Q: The target is a DUF1905 domain-containing protein from a Dehalococcoidia bacterium.

Target sequence: MRRSGEEAHVTAHRFRAKLYAVGVNRCVDVPPEISEALGFETHIRVKGRVGDEPYRSNLAPRGSGMHRLFVHSDIWRKLGVDVGDAVEVEIERDEQEWELTIPPDLAEAMPEGSEALEAFQALTVPNRKRFIDRIEETKTPATRKRRIEQGVQLLVERLRGSRRG

Starting minibinder: MITQKELMKVFDSLSKEEEKIYQNIVNNYDANKDEKKLKKAIKKVKSDKVLLLIAHFLLSLGEIEDEEFKKEIKEIFKKLQ

Modelled complex:
């Protein structure tokens, strides 16, 4: 089964929120429904606009799976807004090509044309990074080999499950 | 107690290098919540202005869990404001 999500629609979310301060930094809370729609990650890279200004940043956690958006000083000063003022925000996930280096031993476990490679490529970029990081944090070759084998097997099993269901 | 207006004056007075150090430390902590890395980074800061701003940020955010580190941040803020 090909993941239907290869052509996934990225939806911009719009909201109005009140600026508040954390030290010299200004931020707004992301509404819960938009936070859930953007994702489950603790930090989410976003792009869009604050007021009329193009904007790119990371959402930061504010507890319970919710997020806040820091607004840089050059932006809130340019807009003429400050603490207590409401701003219009439009954001969507900022999909980026991560320059991931796939270790040679992982690459050997995922040959061209294999279900293993297909399953790995079906992961989101952040999840590919996490998979690689877990392999790279291992301290012995035996543990590393086992982690590669078990991880790839799990990916293939999930891919096969999606095709049957 | 330092006012928000006074705090902003301190921020506006930072050199470009001081602002870069401030933003790097704050953004790294905000991105990963790693208190050990944060403590190490703070120890390397030589600018009292940057230290004051970081201390105020951390106290305003209220997320530091290590009680000894929290006391250290409060002491830095009290001394420098």
């Amino acid at each position: 089964m090909r993941r239907s999500g290869e052509e996934a629609h990225v939806t911009a979310h719009r909201f109005r929120a009140k600026l508040y301060a954390v030290g010299v930094n200004r931020c707004v809370d992301v509404p819960p429904e938009i936070s859930e729609a953007l994702g489950f990650e603790t930090h989410i890279r976003v792009k869009g606009r604050v007021g009329d200004e193009p904007y790119r940043s990371n959402l930061a956690p504010r507890g319970s799976g919710m997020h806040r958006l820091f607004v840089h000083s050059d932006i809130w000063r340019k807009l003429g807004v400050d603490v207590g003022d409401a701003v219009e925000v439009e954001i969507e996930r900022d999909e980026q090509e991560w320059e991931l280096t796939i270790p040679p031993d992982l690459a050997e476990a995922m040959p061209e044309g294999s279900e293993a490679l297909e399953a790995f490529q079906a992961l989101t970029v952040p999840n590919r990074k996490r998979f690689i990081d877990r392999i790279e944090e291992t301290k012995t070759p035996a543990t590393r080999k086992r982690r590669i084998e078990q991880g790839v097997q799990l990916l293939v099993e999930r891919l096969r499950g999606s095709r049957r269901g | 107690m330092i006012t928000q207006k006074e705090l902003m004056k301190v921020f506006d007075s930072l050199s470009k290098e001081e602002e870069k150090i401030y933003q790097n430390i704050v953004n790294n902590y905000d991105a990963n919540k790693d208190e050990k890395k944060l403590k190490k980074a703070i120890k390397k800061v030589k600018s009292d202005k940057v230290l004051l701003l970081i201390a105020h940020f951390l106290l305003s955010l209220g997320e530091i869990e290590d009680e000894e580190f929290k006391k250290e941040i409060k002491e830095i803020f009290k001394k420098l404001q």

All structures and outcomes here are computed predictions of the interface, not measurements.

What does L7A, in the binder's first helix, do?

A: The modelled interface improves, making this the incumbent. Leu7 lies against the target's Gly23 and Val24, whereas alanine only grazes Val24. Binder Gln4 and Gln23 gain hydrogen bonds, and Asp30 trades one for a salt bridge, so less bulk may let the binder settle differently.

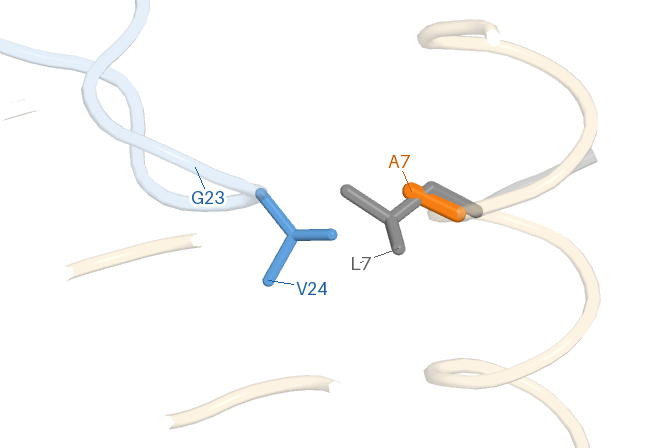
L7A beside target Gly23 and Val24, with the old side chain gray, the new orange and target residues blue. Here and below, any dashes link polar atoms that lie close in one sampled model; only those that persist from model to model count as bonds in the text.

Q: What about N27M/D30V/A31G in helix 2, with E63Q in a loop?

A: The modelled interaction gets much stronger, and all four swaps carry forward. Met27 reaches the target's Phe70 and His72, which asparagine did not. Val30 keeps the Phe70 contact, and the Val30 and Gly31 backbones hydrogen-bond to target His43 and Asn58 respectively. Nonpolar packing plausibly outweighs the lost salt bridges to target Arg68, though no swap is isolated.

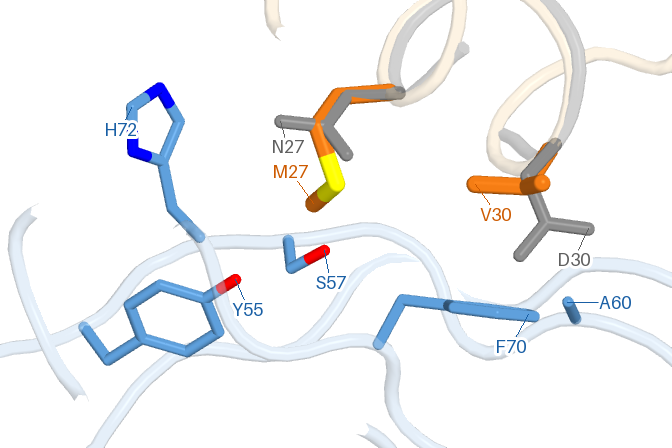
D30V and N27M near target Ala60, Phe70 and His72, with the old binder overlaid on the new pose.

Q: And V30F?

A: It underperforms in silico, so valine stays. Phenylalanine still meets the target's Phe70, but the backbone bonds to target His43 and Asn58 disappear. The ring may be too bulky for that close approach.

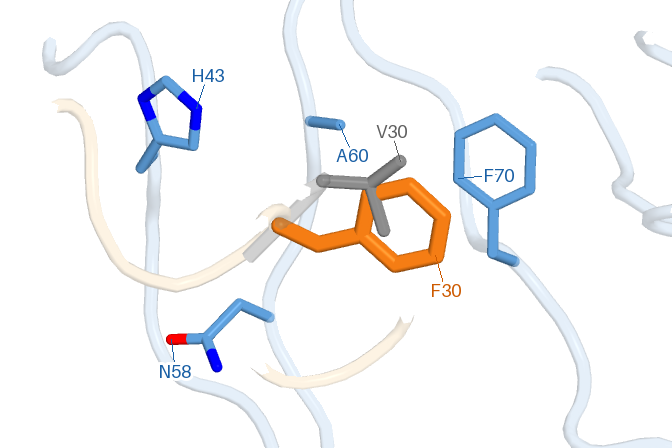
V30F with target His43, Asn58, Ala60 and Phe70.

Q: How does Q23M/M27E/V30T/N32T, all in helix 2, fare?

A: It is far inferior by the score and is dropped. The pose changes: binder residue 23 leaves the target's His72 and Ser73 for Ala60, Pro61 and Phe70, while Thr30 loses valine's contacts. Methionine cannot repeat Gln23's side-chain hydrogen bond, and Glu27 puts charge against an aromatic ring; either could contribute.

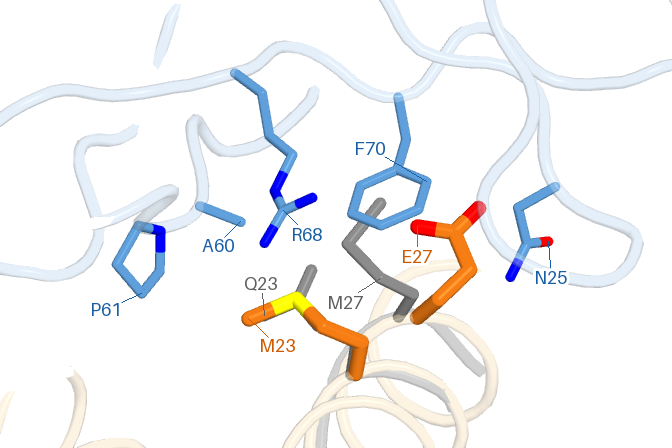
Q23M and M27E near target Asn25, Pro61 and Phe70, with the old binder overlaid on the new pose.

Q: What happens with A7R/E19S/Y22I/N32L, across helices 1 and 2?

A: It is predicted to bind much more weakly, with no reliable placement. In the incumbent, which stays, Glu19 bonds to the target's Ser73 and Arg77, and Tyr22 covers Val24 and hydrogen-bonds to Asn25. Serine lacks the charge and isoleucine the hydroxyl, but blame cannot be apportioned.

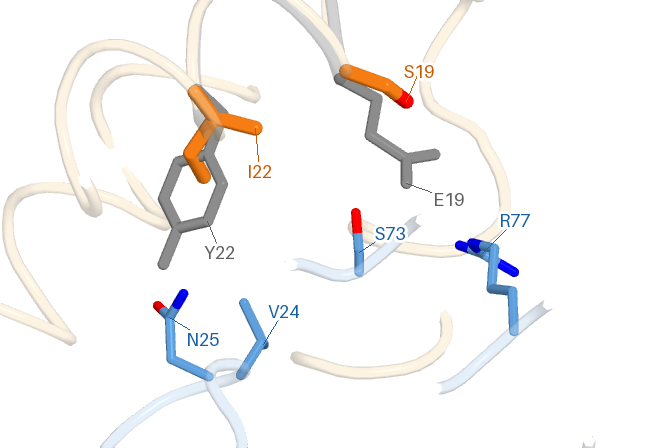
E19S and Y22I near target Val24, Asn25, Ser73 and Arg77, with the variant overlaid on the earlier pose.

Q: And pairing a helix 1 swap with one in helix 2, F11V/V30T?

A: The modelled interface deteriorates sharply, leaving the pose uncertain, and neither swap is kept. Binder Phe11 spans the target's Val24 and Trp76, a nonpolar gap that valine is probably too short to fill.

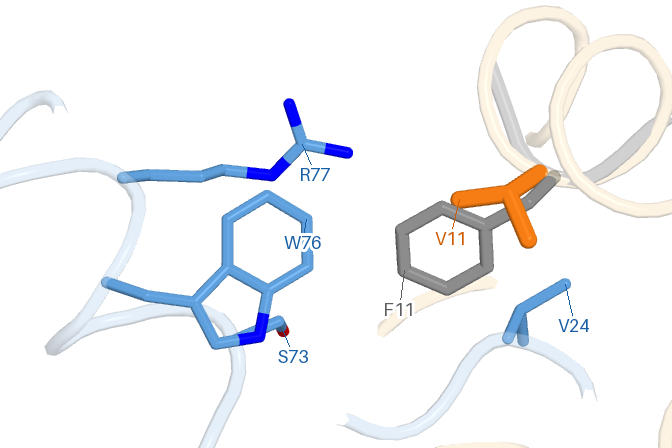
F11V near target Val24 and Trp76, with the variant overlaid on the earlier pose.

Q: What comes of Y22K/M27H/V30A in helix 2, plus L53E in helix 4?

A: This underperforms badly in silico and is discarded, with no dependable pose to inspect. The swaps replace binder Tyr22, against target Val24, and Met27 and Val30, against Phe70, with smaller or more polar groups. They also add charge at Leu53, near Val24. Lost hydrophobic cover is a plausible cause.

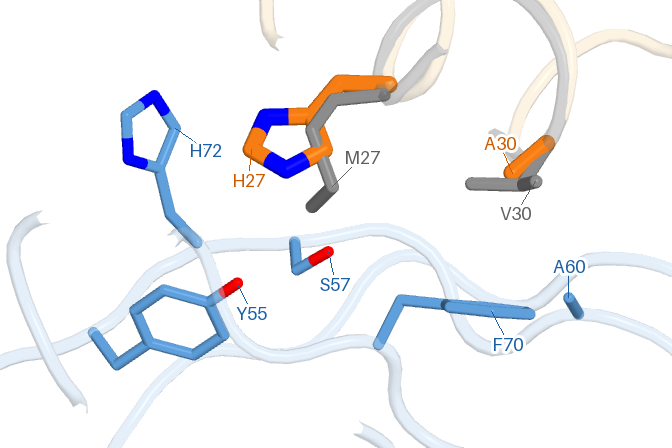
M27H and V30A near target Phe70 and His72, with the variant overlaid on the earlier pose.

Q: What about Q23E/M27V, a helical turn apart?

A: The modelled interaction gets much weaker, so the incumbent holds. Val27 falls short of the target's Phe70 and His72. Glu23 loses the bond to target Ser73's backbone, perhaps because glutamate cannot donate a hydrogen bond as glutamine does. Binder Glu19 also loses its bonds.

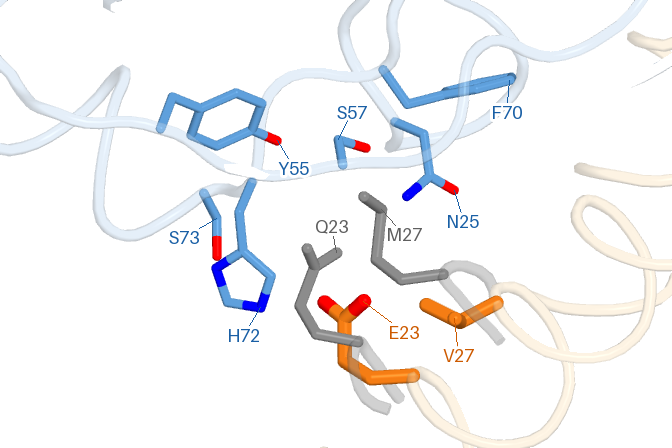
Q23E and M27V with target Phe70, His72 and Ser73.

Q: And F11Y/F57E, in helices 1 and 4?

A: By the score it is far inferior, lacks a trustworthy pose and is set aside. Binder Phe57 rests against the target's Val22, Asn25 and Phe70, where burying a glutamate would likely be costly. The added hydroxyl at position 11, beside target Val24 and Trp76, cannot be judged separately.

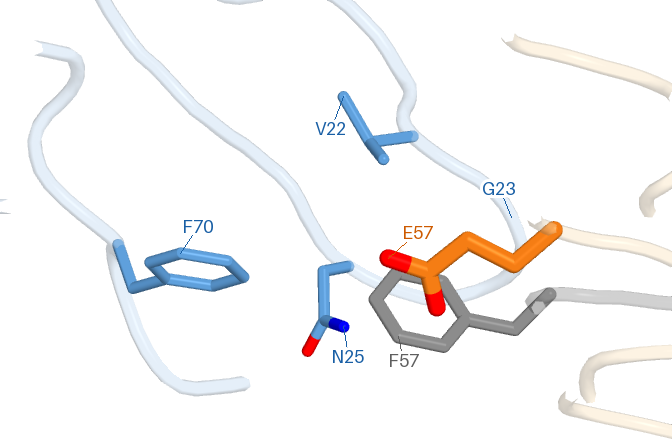
F57E with target Val22, Gly23, Asn25 and Phe70.

Q: What does N32T/K33G do, where helix 2 runs into a loop?

A: It is predicted to bind more tightly and becomes the incumbent. Lys33 leaned on the target's His43; Gly33 hydrogen-bonds to it through the backbone, although binder Gly31 loses its bond to target Asn58. Thr32 only brushes His43. Glycine's flexibility may help, but the swaps are not separated.

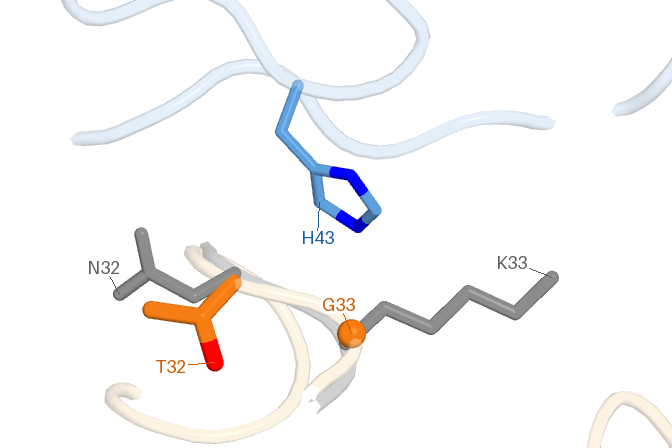
K33G and N32T beside target His43, with the old binder overlaid on the new pose.

Q: How about Q23R/M27L/L61I/Q63D, from helix 2 to the loop after helix 4?

A: The modelled interface deteriorates, and nothing carries forward. Arg23 loses the bond to target Ser73, Leu27 keeps His72 but not Phe70, and the shorter Asp63 loses Gln63's bond to the Pro61 backbone. Ile61 adds Phe70 to its Val22 contact, apparently without compensating.

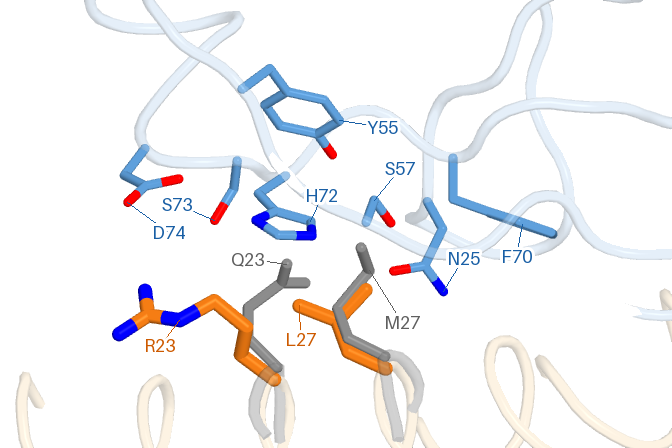
Q23R and M27L with target Phe70, His72, Ser73 and Asp74.

Q: And Q23Y/N24H/V26T/T32M, along helix 2?

A: The score is essentially level, so the incumbent stays. Tyr23 lies against the target's His72 and Ser73 without glutamine's hydrogen bond, while Thr26 gains one to Asn25. His24 and Met32 contribute little contact. Gains may offset losses, including Met27's contact with target His72 and Gly33's bond to His43.

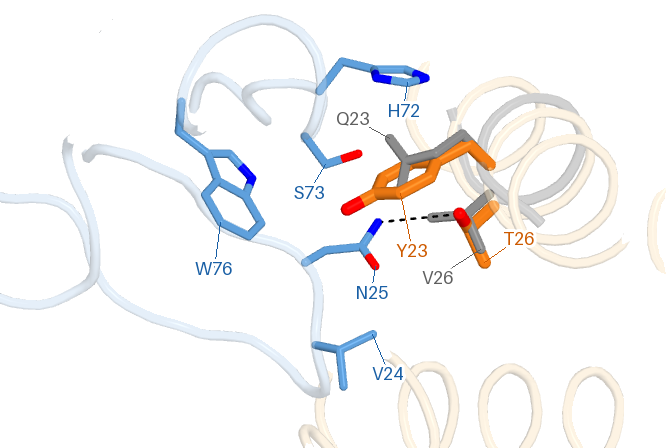
Q23Y and V26T with target Asn25, His72 and Ser73.

Q: What about the helix 2 neighbors Y29F/V30T?

A: Predicted binding is about unchanged, and neither is adopted. Phe29 only skims the target's His43. Thr30, shaped like valine, keeps the Phe70 contact but loses the backbone bond to His43. That tolerance suggests the accompanying swaps drove the earlier losses involving V30T, though the incumbent has since changed.

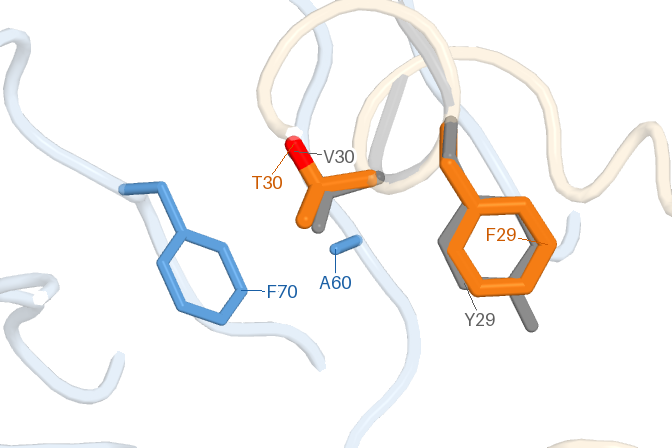
V30T and Y29F with target Ala60 and Phe70.

Q: And E19D, earlier in that helix?

A: It performs about the same in silico, so glutamate remains. The shorter aspartate loses the hydrogen bond to target Ser73 and the salt bridge to Arg77, yet stays near the like-charged Asp74. Binder Gln4 gains a bond to target Arg26, but the contacts do not clearly explain the tie.

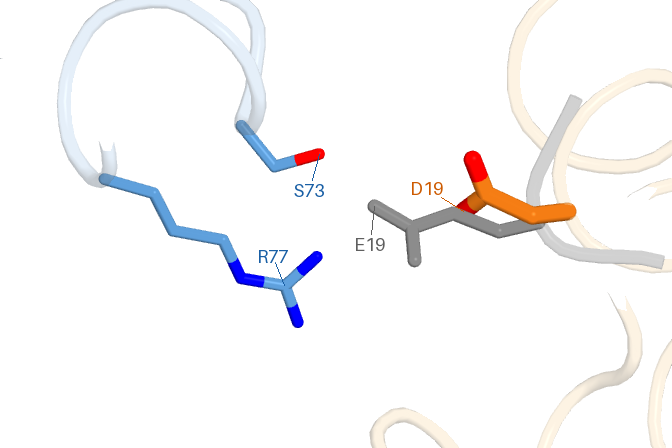
E19D with target Ser73 and Arg77.

Q: What does M8F/F57Y do, in helices 1 and 4?

A: The modelled interaction gets weaker, and the pair is dropped. Phe8 adds target Ala21 to methionine's Val24 and Arg26 contacts, but Tyr57 retains only Val22, losing Asn25 and Phe70. Binder Gly33 and Gln63 also lose their hydrogen bonds. The hydroxyl may fit poorly, though it is not tested alone.

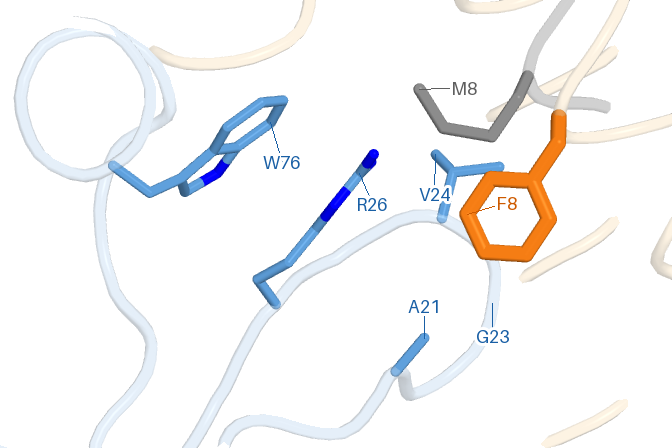
M8F with target Ala21, Val24, Arg26 and Trp76.

Q: Which design is best overall?

A: The one carrying L7A/N27M/D30V/A31G/N32T/K33G/E63Q, which is far superior to the start by the score and has a confidently predicted interface.

Final sequence: MITQKEAMKVFDSLSKEEEKIYQNIVMNYVGTGDEKKLKKAIKKVKSDKVLLLIAHFLLSLGQIEDEEFKKEIKEIFKKLQ

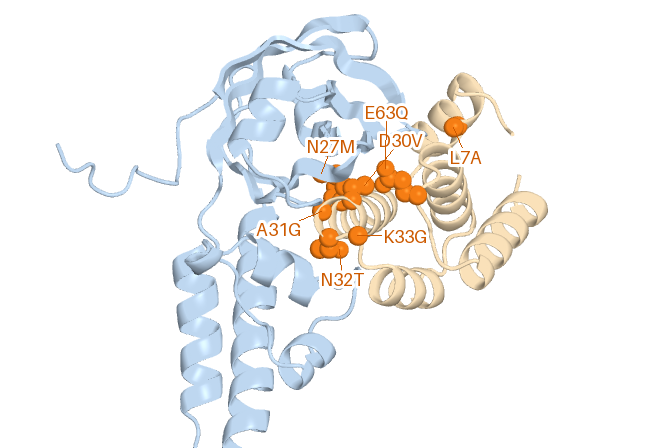
The final complex, with the target pale blue, the binder pale orange and changed side chains as orange spheres.

Q: What does this target want from a binder?

A: The predictions favor nonpolar cover for two target regions. Binder Met8, Phe11 and Tyr22 surround Val24, with Phe11 reaching Trp76. Met27, Val30, Phe57 and Leu61 cover the Val22 and Phe70 region, with long, flexible methionine extending to His72.

They also favor small residues at binder position 7 and, less certainly, at 31 and 33, with the backbone approaching target His43. Binder Gln23 and Gln63 bond to the target's backbone, and Asp12 and Glu19 pair with Arg77, although the bonds from Gln23 and Glu19 appear replaceable.

They argue against a bulky ring at binder position 30. From combined swaps only, they also discourage shrinking residues 11 or 27 and putting charge at 22, 23, 27 or 57.